The binder covered a stretch of β-sheet, with its neighbouring loops and the edge of a helix, on a small GTP-binding protein from an unclassified gammaproteobacterium. All structures and binding effects here were computed, so however plausible, they remain predictions.

Target sequence: MLARKICMVGDFAVGKTSLVARYVHSTFSSEYHTTIGVKVDSKVLELPSGDRLKLILWDIAGTSALSTVEKTYLRGSSGYLLVADTTRRNTLDSAISLQEKAESIIGQQPFVLLLNKIDLEAQCELDLDTVRQLKSRGWESVYSSALSGQGVEEAFGRLGEHLAGMT

Starting binder: LEELRRMVARARRDGISGRAQLDAFIAALEDFIIEAQDPASGITKDEIDEAIRLFHEYTARFAEWERRQ

Backbone model:
């Protein structure tokens, strides 16, 4: 079984940790240590082909500066999930900036953009023109909610398909 | 993996005395995970699960030490 490291990337409070918890259903992820800066979990992903992939999930916990901690946590990553909060306009801009930084550190690796917190539709501030521009650039995006579960397995599954192709 | 096991054994015996020990554990875990992504490494799913369990124990002990500061 192949094993692949992936990182959760995104601005503060976009729901990265909730997405990981929803996907993994981890009972060991309840303790957060902001001074530690990382949470690590794993999950076996079943691909549409029937093949299995072990995802090793690195979640940058708390407020992180990409200047020092990110390089350590991004090293060796085979891909990542970019997370933006649809209720906070600036977090999509932050996700775009973080993608550029991640690429500068680990090169071109597969990623999927999660447009998270879609369950709060009435509070949506999402810039649809920007989303369309990213799609035209080849970005793959999924609307998601850790609360309802919408898009969570799809997002990890799409990333996993790309990671399996990298053999 | 033996290095991660030894680090936890020392933490159980002697406790954790600072951030440098946590940083060393995280670095060792990252090196292990990078190696585990190579199929030729022979690292099994169960060994990856053990490394993650050791990480969870180490960070719990670090948090306990931190609270006492």
């Amino acid at each position: 079984m192949l094993a692949r490291k992936i990182c959760m990337v995104g601005d503060f409070a976009v729901g990265k940790t909730s997405l990981v918890a929803r996907y993994v259903h981890s009972t060991f992820s309840s303790e957060y240590h902001t001074t530690i800066g990382v949470k690590v979990d794993s999950k076996v992903l079943e691909l549409p082909s029937g093949d299995r992939l072990k995802l090793i999930l690195w979640d940058i916990a708390g407020t992180s500066a990409l200047s020092t901690v990110e390089k350590t946590y991004l090293r060796g990553s085979s891909g990542y999930l970019l997370v933006a909060d649809t209720t906070r306009r600036n977090t999509l801009d932050s996700a775009i900036s973080l993608q550029e930084k991640a690429e500068s550190i680990i090169g071109q690796q597969p990623f999927v953009l999660l447009l998270n917190k879609i369950d709060l539709e009435a509070q949506c501030e999402l810039d649809l023109d920007t989303v369309r521009q990213l799609k035209s650039r080849g970005w793959e995006s999924v609307y998601s909610s850790a609360l309802s579960g919408q898009g969570v397995e799809e997002a990890f599954g799409r990333l996993g398909e790309h990671l399996a192709g990298m053999t | 993996l033996e290095e991660l096991r030894r680090m936890v054994a020392r933490a159980r015996r002697d406790g954790i005395s600072g951030r440098a020990q946590l940083d060393a554990f995280i670095a060792a875990l990252e090196d292990f995970i990078i190696e585990a992504q190579d199929p030729a490494s022979g690292i099994t799913k169960d060994e990856i699960d053990e490394a993650i369990r050791l990480f969870h124990e180490y960070t719990a002990r670090f948090a306990e030490w931190e609270r006492r500061q």

The binder's second helix lay across target K5, W58 and R75, and its third ran past K54, V40 and I36. Each design was made from the template, meaning the best design so far. Below, substituted residues are the binder's, and the residues they touch are the target's.

## Design 1

The substitutions were L to I at position 29, E to V at 30 and F to Y at 55. L29 had touched W58, E30 had formed salt bridges with K5 and R75, and F55 had rested on V38, K39 and V40. The design scored far below the template, and no reliable complex emerged. Removing the polar partner of two basic residues was one possible cause.

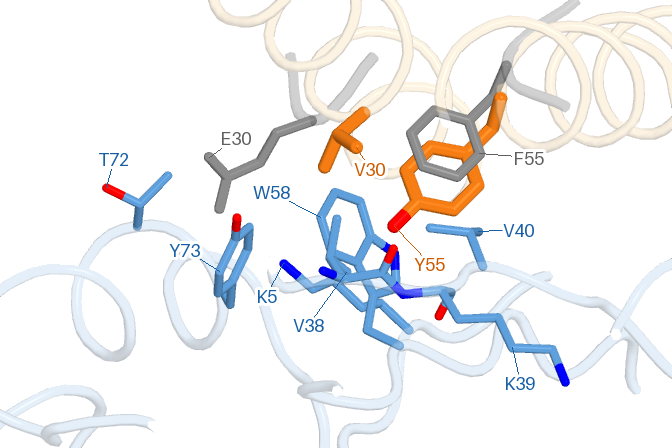
E to V at 30 and F to Y at 55, overlaid on the template's pose near K5, W58 and V40, with old side chains gray, new ones orange and target residues blue. Only one of the repeated predictions is pictured each time, with dashes for its possible hydrogen bonds; a bond that most other predictions lack is treated as absent in the text.

## Design 2

A to G at position 63 removed a third-helix methyl group that grazed H33. Predicted binding was improved, and this became the template. G63 made no lasting contact, so the interface offered no clear explanation.

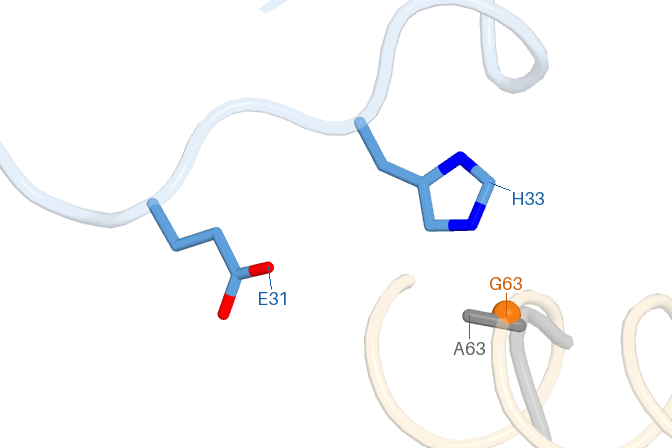
A to G at 63, near E31 and H33.

## Design 3

H to R at position 56 replaced a side chain hydrogen-bonded to the backbone of V40. This was predicted to be very damaging. R56 formed a salt bridge with D41, while binder K45 lost touch with M1. The new charge pair apparently did not make up for the lost contacts in this setting.

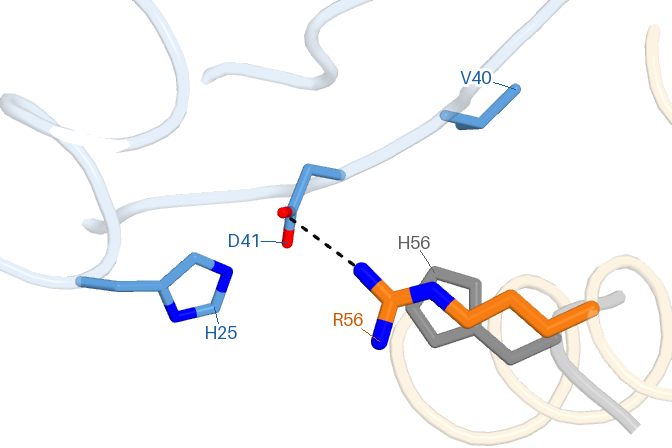
H to R at 56, near V40 and D41.

## Design 4

H to R at position 56 returned, with K to D at 45 and T to V at 59. H56 had bonded to V40, K45 had touched M1 and K54, and T59 had met I36. The design scored above the template and replaced it, carrying all three forward.

R56 paired with D41 and touched F28, V59 met Y32 and I36, and D45 kept its predecessor's neighbours. Removing a positive charge beside K54 may have helped, as may a greasier side chain against I36. Neither was tested alone.

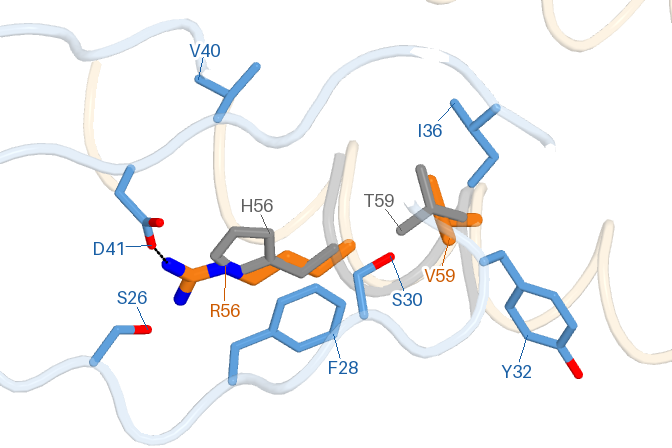
H to R at 56 and T to V at 59, near F28, Y32, I36 and D41.

## Design 5

Next came L to V at position 22, E to F at 30 and E to D at 66. L22 had touched I36, E30 had bridged K5 and R75, and E66 had brushed T35. Predicted binding was sharply reduced. V22 still reached I36 and D66 lost contact, while F30 lay against T72, Y73 and R75. Leaving K5 without its polar partner was a likely cost.

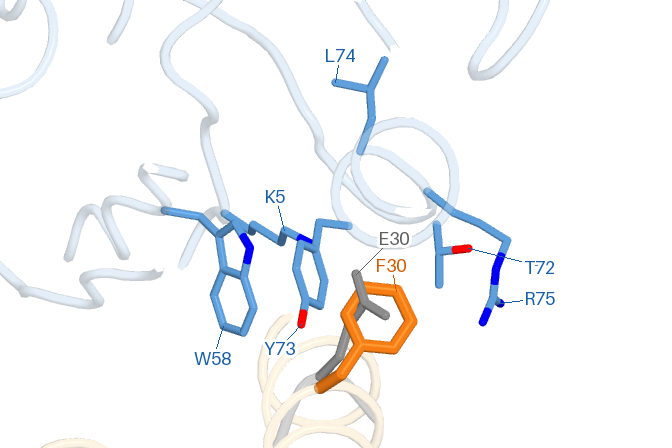
E to F at 30, near K5, T72, Y73 and R75.

## Design 6

This design combined E to K at position 30, Q to E at 37 and I to Y at 48. E30 had paired with K5 and R75, and I48 had touched K54 and I56. Q37 had hydrogen-bonded to R4, S78 and the backbones of K5 and G76. The set was predicted to impair binding severely, and no dependable pose was found. Lysine between two positive residues probably introduced repulsion, though the other substitutions could have contributed.

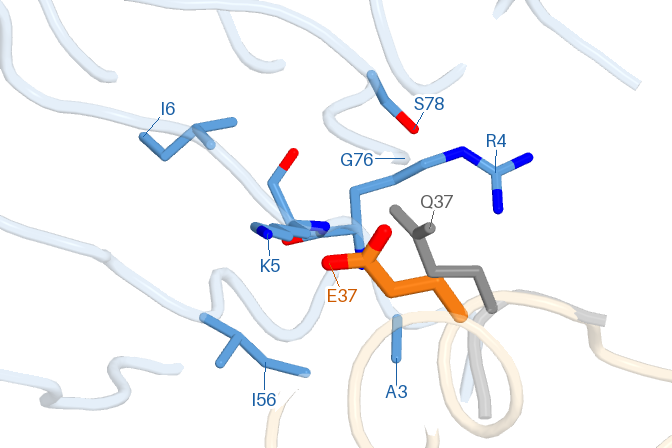
Q to E at 37, overlaid on the template's pose near R4, K5, G76 and S78.

## Design 7

The substitutions were I to D at position 26, I to K at 34 and G to F at 63. I26 had rested on W58 and Y73, I34 on R75 and G76, and G63 lay just within reach of Y32. The result scored well below the template. D26 hydrogen-bonded to Y73 and F63 reached I36, but K34 made no stable contact and binder E30 lost its bridge to K5. Charges seemed poor replacements for the two hydrophobic side chains.

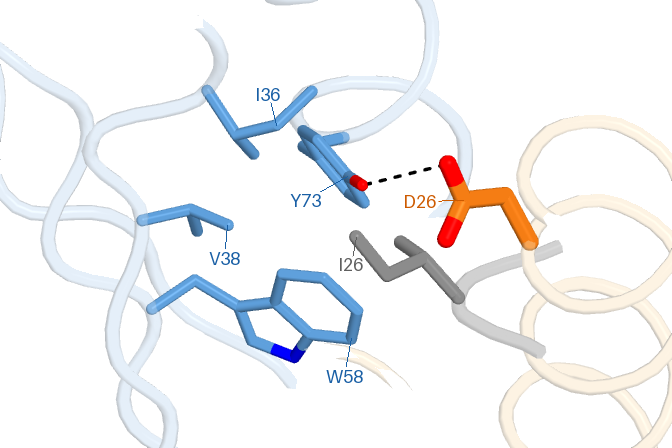
I to D at 26, near W58 and Y73.

## Design 8

Q to W at position 37 came with D to W at 45 and R to I at 56. Q37 had held its hydrogen-bond network, D45 had touched M1 and K54, and R56 had paired with D41. The combination was predicted to be highly damaging, and the model could not place the binder reliably. Tryptophan was probably too bulky to mimic glutamine, and isoleucine could not form a salt bridge.

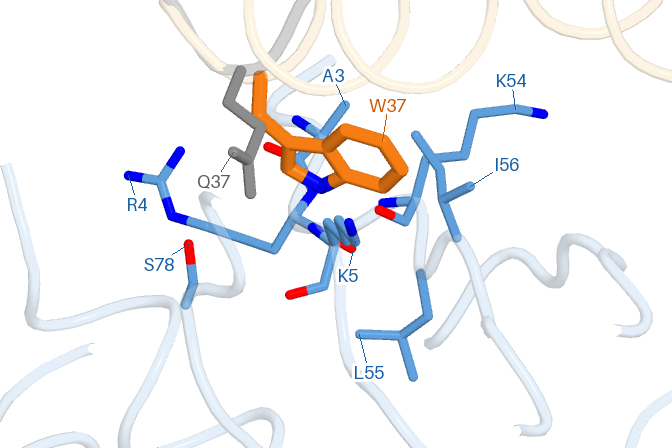
Q to W at 37, overlaid on the template's pose near R4, K5 and S78.

## Design 9

E to M at position 30 was joined by I to V at 48 and F to A at 55. E30 had bridged K5 and R75, I48 had touched K54 and I56, and F55 had covered V40. Predicted binding was greatly reduced. V48 kept its neighbours, M30 touched K5, W58 and R75 without polar bonds, and A55 fell short of the target. Losing either the polar group or the ring could have been responsible.

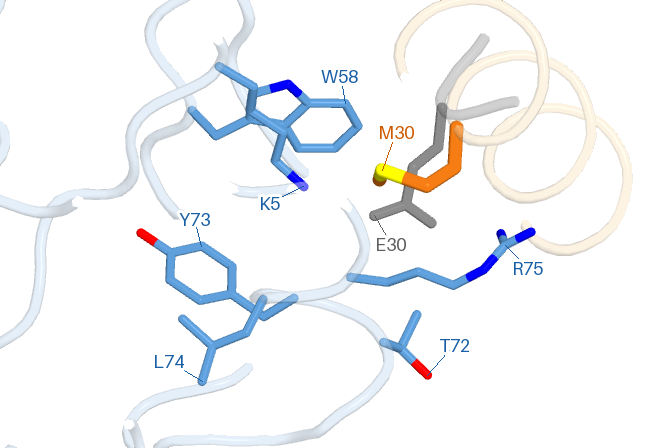
E to M at 30, near K5, W58 and R75.

## Design 10

Here the substitutions were L to M at position 22, E to D at 30 and D to M at 31. L22 had touched I36, both acids had paired with R75, and E30 also with K5. Predicted binding was essentially unchanged, and the template stayed. M22 still met I36, M31 made no lasting contact, and D30 kept only its bridge to K5. The salt bridges to R75 therefore looked dispensable.

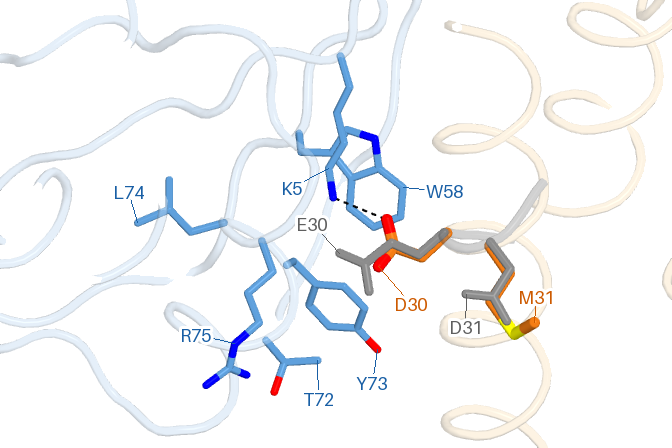
E to D at 30 and D to M at 31, near K5 and R75.

## Design 11

A to G at position 51 altered a third-helix residue with no stable target contact. It was predicted to be tolerated, but was not kept. Glycine likewise stayed clear of the target.

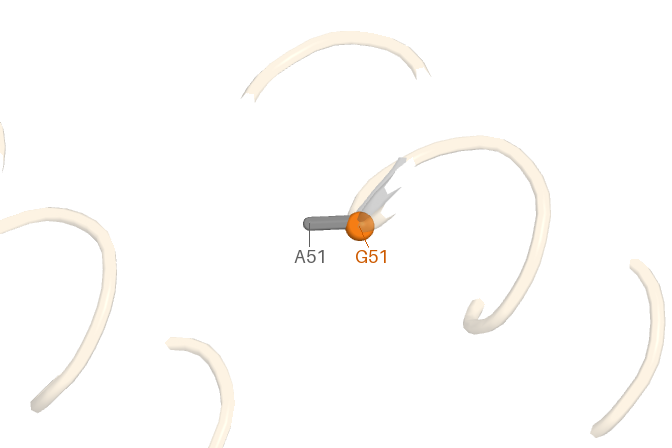
A to G at 51, with no target residue close enough to draw.

## Design 12

F to Y at position 62 added a hydroxyl to a ring that skimmed T35. The design scored level with the template, which was retained. Y62 leaned on I36, suggesting that either ring suited this edge of the interface.

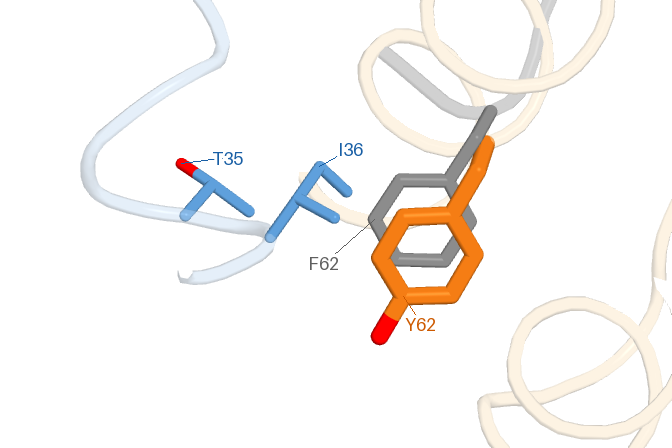
F to Y at 62, near T35 and I36.

## Design 13

E to D at position 66, now alone, shortened an acid that brushed T35. Predicted binding was unchanged, and the template stood. D66 only grazed Y32, which pointed to positions 22 and 30 as the trouble in design 5.

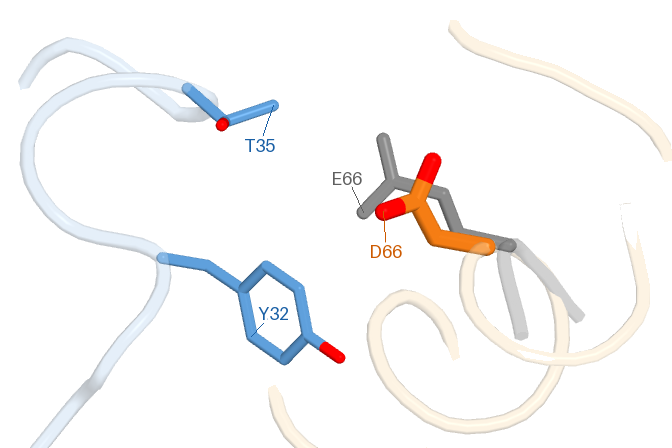
E to D at 66, near Y32 and T35.

## Design 14

P to L at position 39 accompanied F to L at 55 and F to Q at 62. P39, in a loop, had lightly touched L2, while F55 had covered V40 and F62 had skimmed T35. Together they were predicted to impair binding markedly. The new residues met L2, V40 and I36 respectively, so these contacts did not explain the drop. Losing two rings or the proline's rigidity may have mattered.

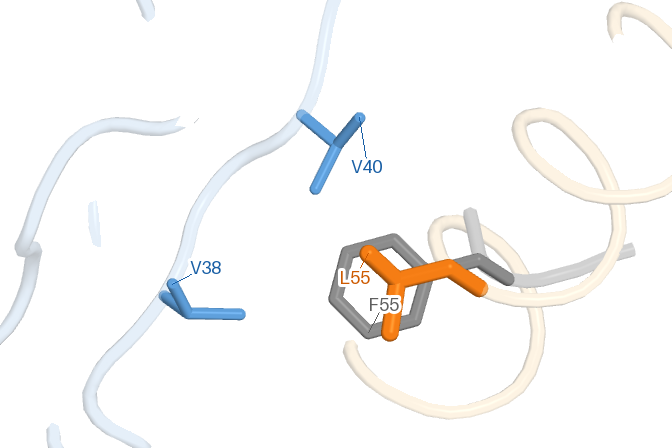
F to L at 55, near V38 and V40.

## Design 15

This design made L to I at position 22, L to F at 29 and E to N at 30. L22 had touched I36, L29 had touched W58, and E30 had bridged K5 and R75. The combination was predicted to be advantageous and became the template.

I22 stayed on I36, F29 spanned V40 and W58, and N30 hydrogen-bonded to K5 and the backbone of R75. The ring plausibly filled the hydrophobic patch better, and position 30 apparently needed polarity more than charge, though no substitution was isolated. Binder R19 lost its hydrogen bonds to the backbones of T35 and I36, suggesting that they were not essential.

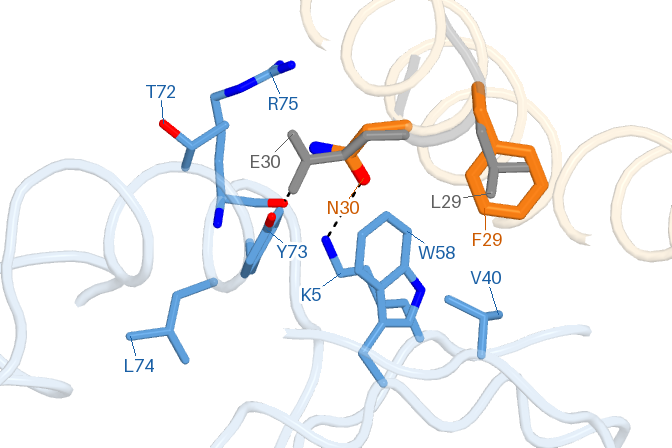
E to N at 30 and L to F at 29, near K5, V40, W58 and R75.

## Design 16

D to E at position 14 lengthened a first-helix acid that had no lasting target contact. It was predicted to be tolerated and was not carried forward. E14 also stayed outside the interface.

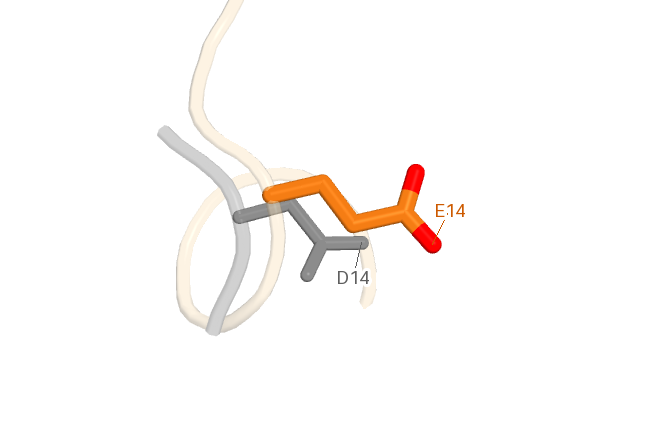
D to E at 14, with no target residue near enough to show.

## Design 17

F to V at position 29 came with Q to E at 37 and E to D at 66. F29 had covered V40 and W58, Q37 had bonded to R4, K5, G76 and S78, and E66 had brushed T35. The design scored far below the template. V29 and D66 lost contact, and E37 lost the bond to G76, probably because a carboxylate cannot donate a hydrogen bond. Since D66 had been neutral alone, positions 29 and 37 were the likelier causes.

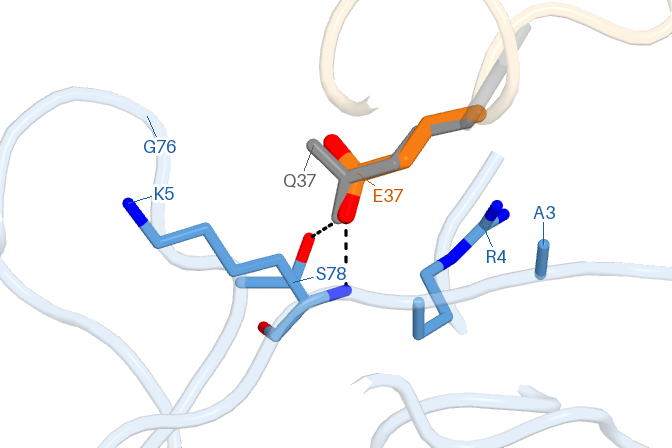
Q to E at 37, near R4, K5, G76 and S78.

## Design 18

F to Y at position 29 added a hydroxyl to the ring lying on V40 and W58. Predicted binding was reduced, and the template stayed. Y29 kept both contacts, so the cost may have come from placing a polar group in a hydrophobic patch.

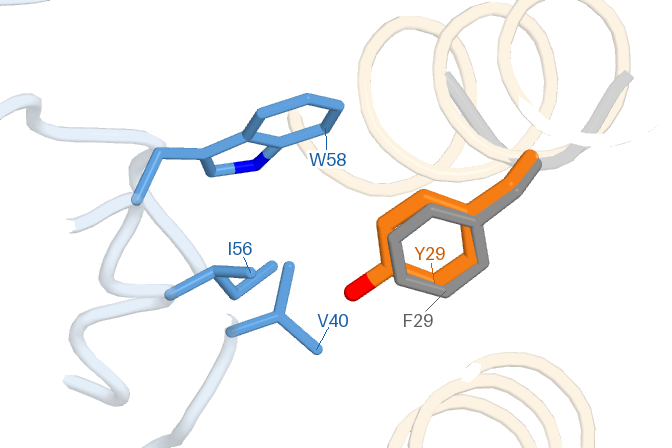
F to Y at 29, near V40, I56 and W58.

## What the predictions favored

Design 15 was the best overall and scored far above the start, with a confidently modelled interface. It carried I22, F29, N30, D45, R56, V59 and G63.

Final binder: LEELRRMVARARRDGISGRAQIDAFIAAFNDFIIEAQDPASGITDDEIDEAIRLFREYVARFGEWERRQ

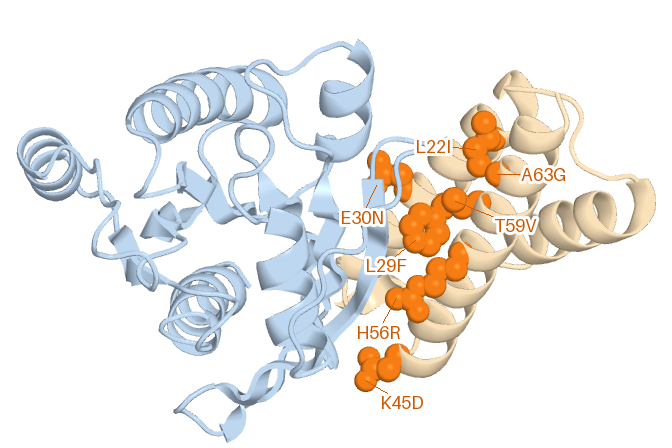
The final complex, with the target pale blue, the binder pale orange and side chains that differ from the start as orange spheres.

The predictions favored a hydrophobic centre, with binder F29 on target V40 and W58, and I22, I26, F55, V59 and F62 around target I36. Binder I33, I34, I48 and I52 extended that cover. At the polar rim, they favored N, D or E at position 30 to partner target K5, and glutamine at 37 to both donate and accept hydrogen bonds. Binder D49 paired with target K54, and R56 with target D41, although R56 scored well only alongside D45 and V59. Positions 14, 51 and 66 tolerated the small changes tried.

The clearest things to avoid were tyrosine at 29 and introducing R56 alone. Judging only from combined substitutions, the predictions also disfavored hydrophobic or positive residues at 30, charges at 26 and 34, a small side chain at 29, and replacing Q37 or F55.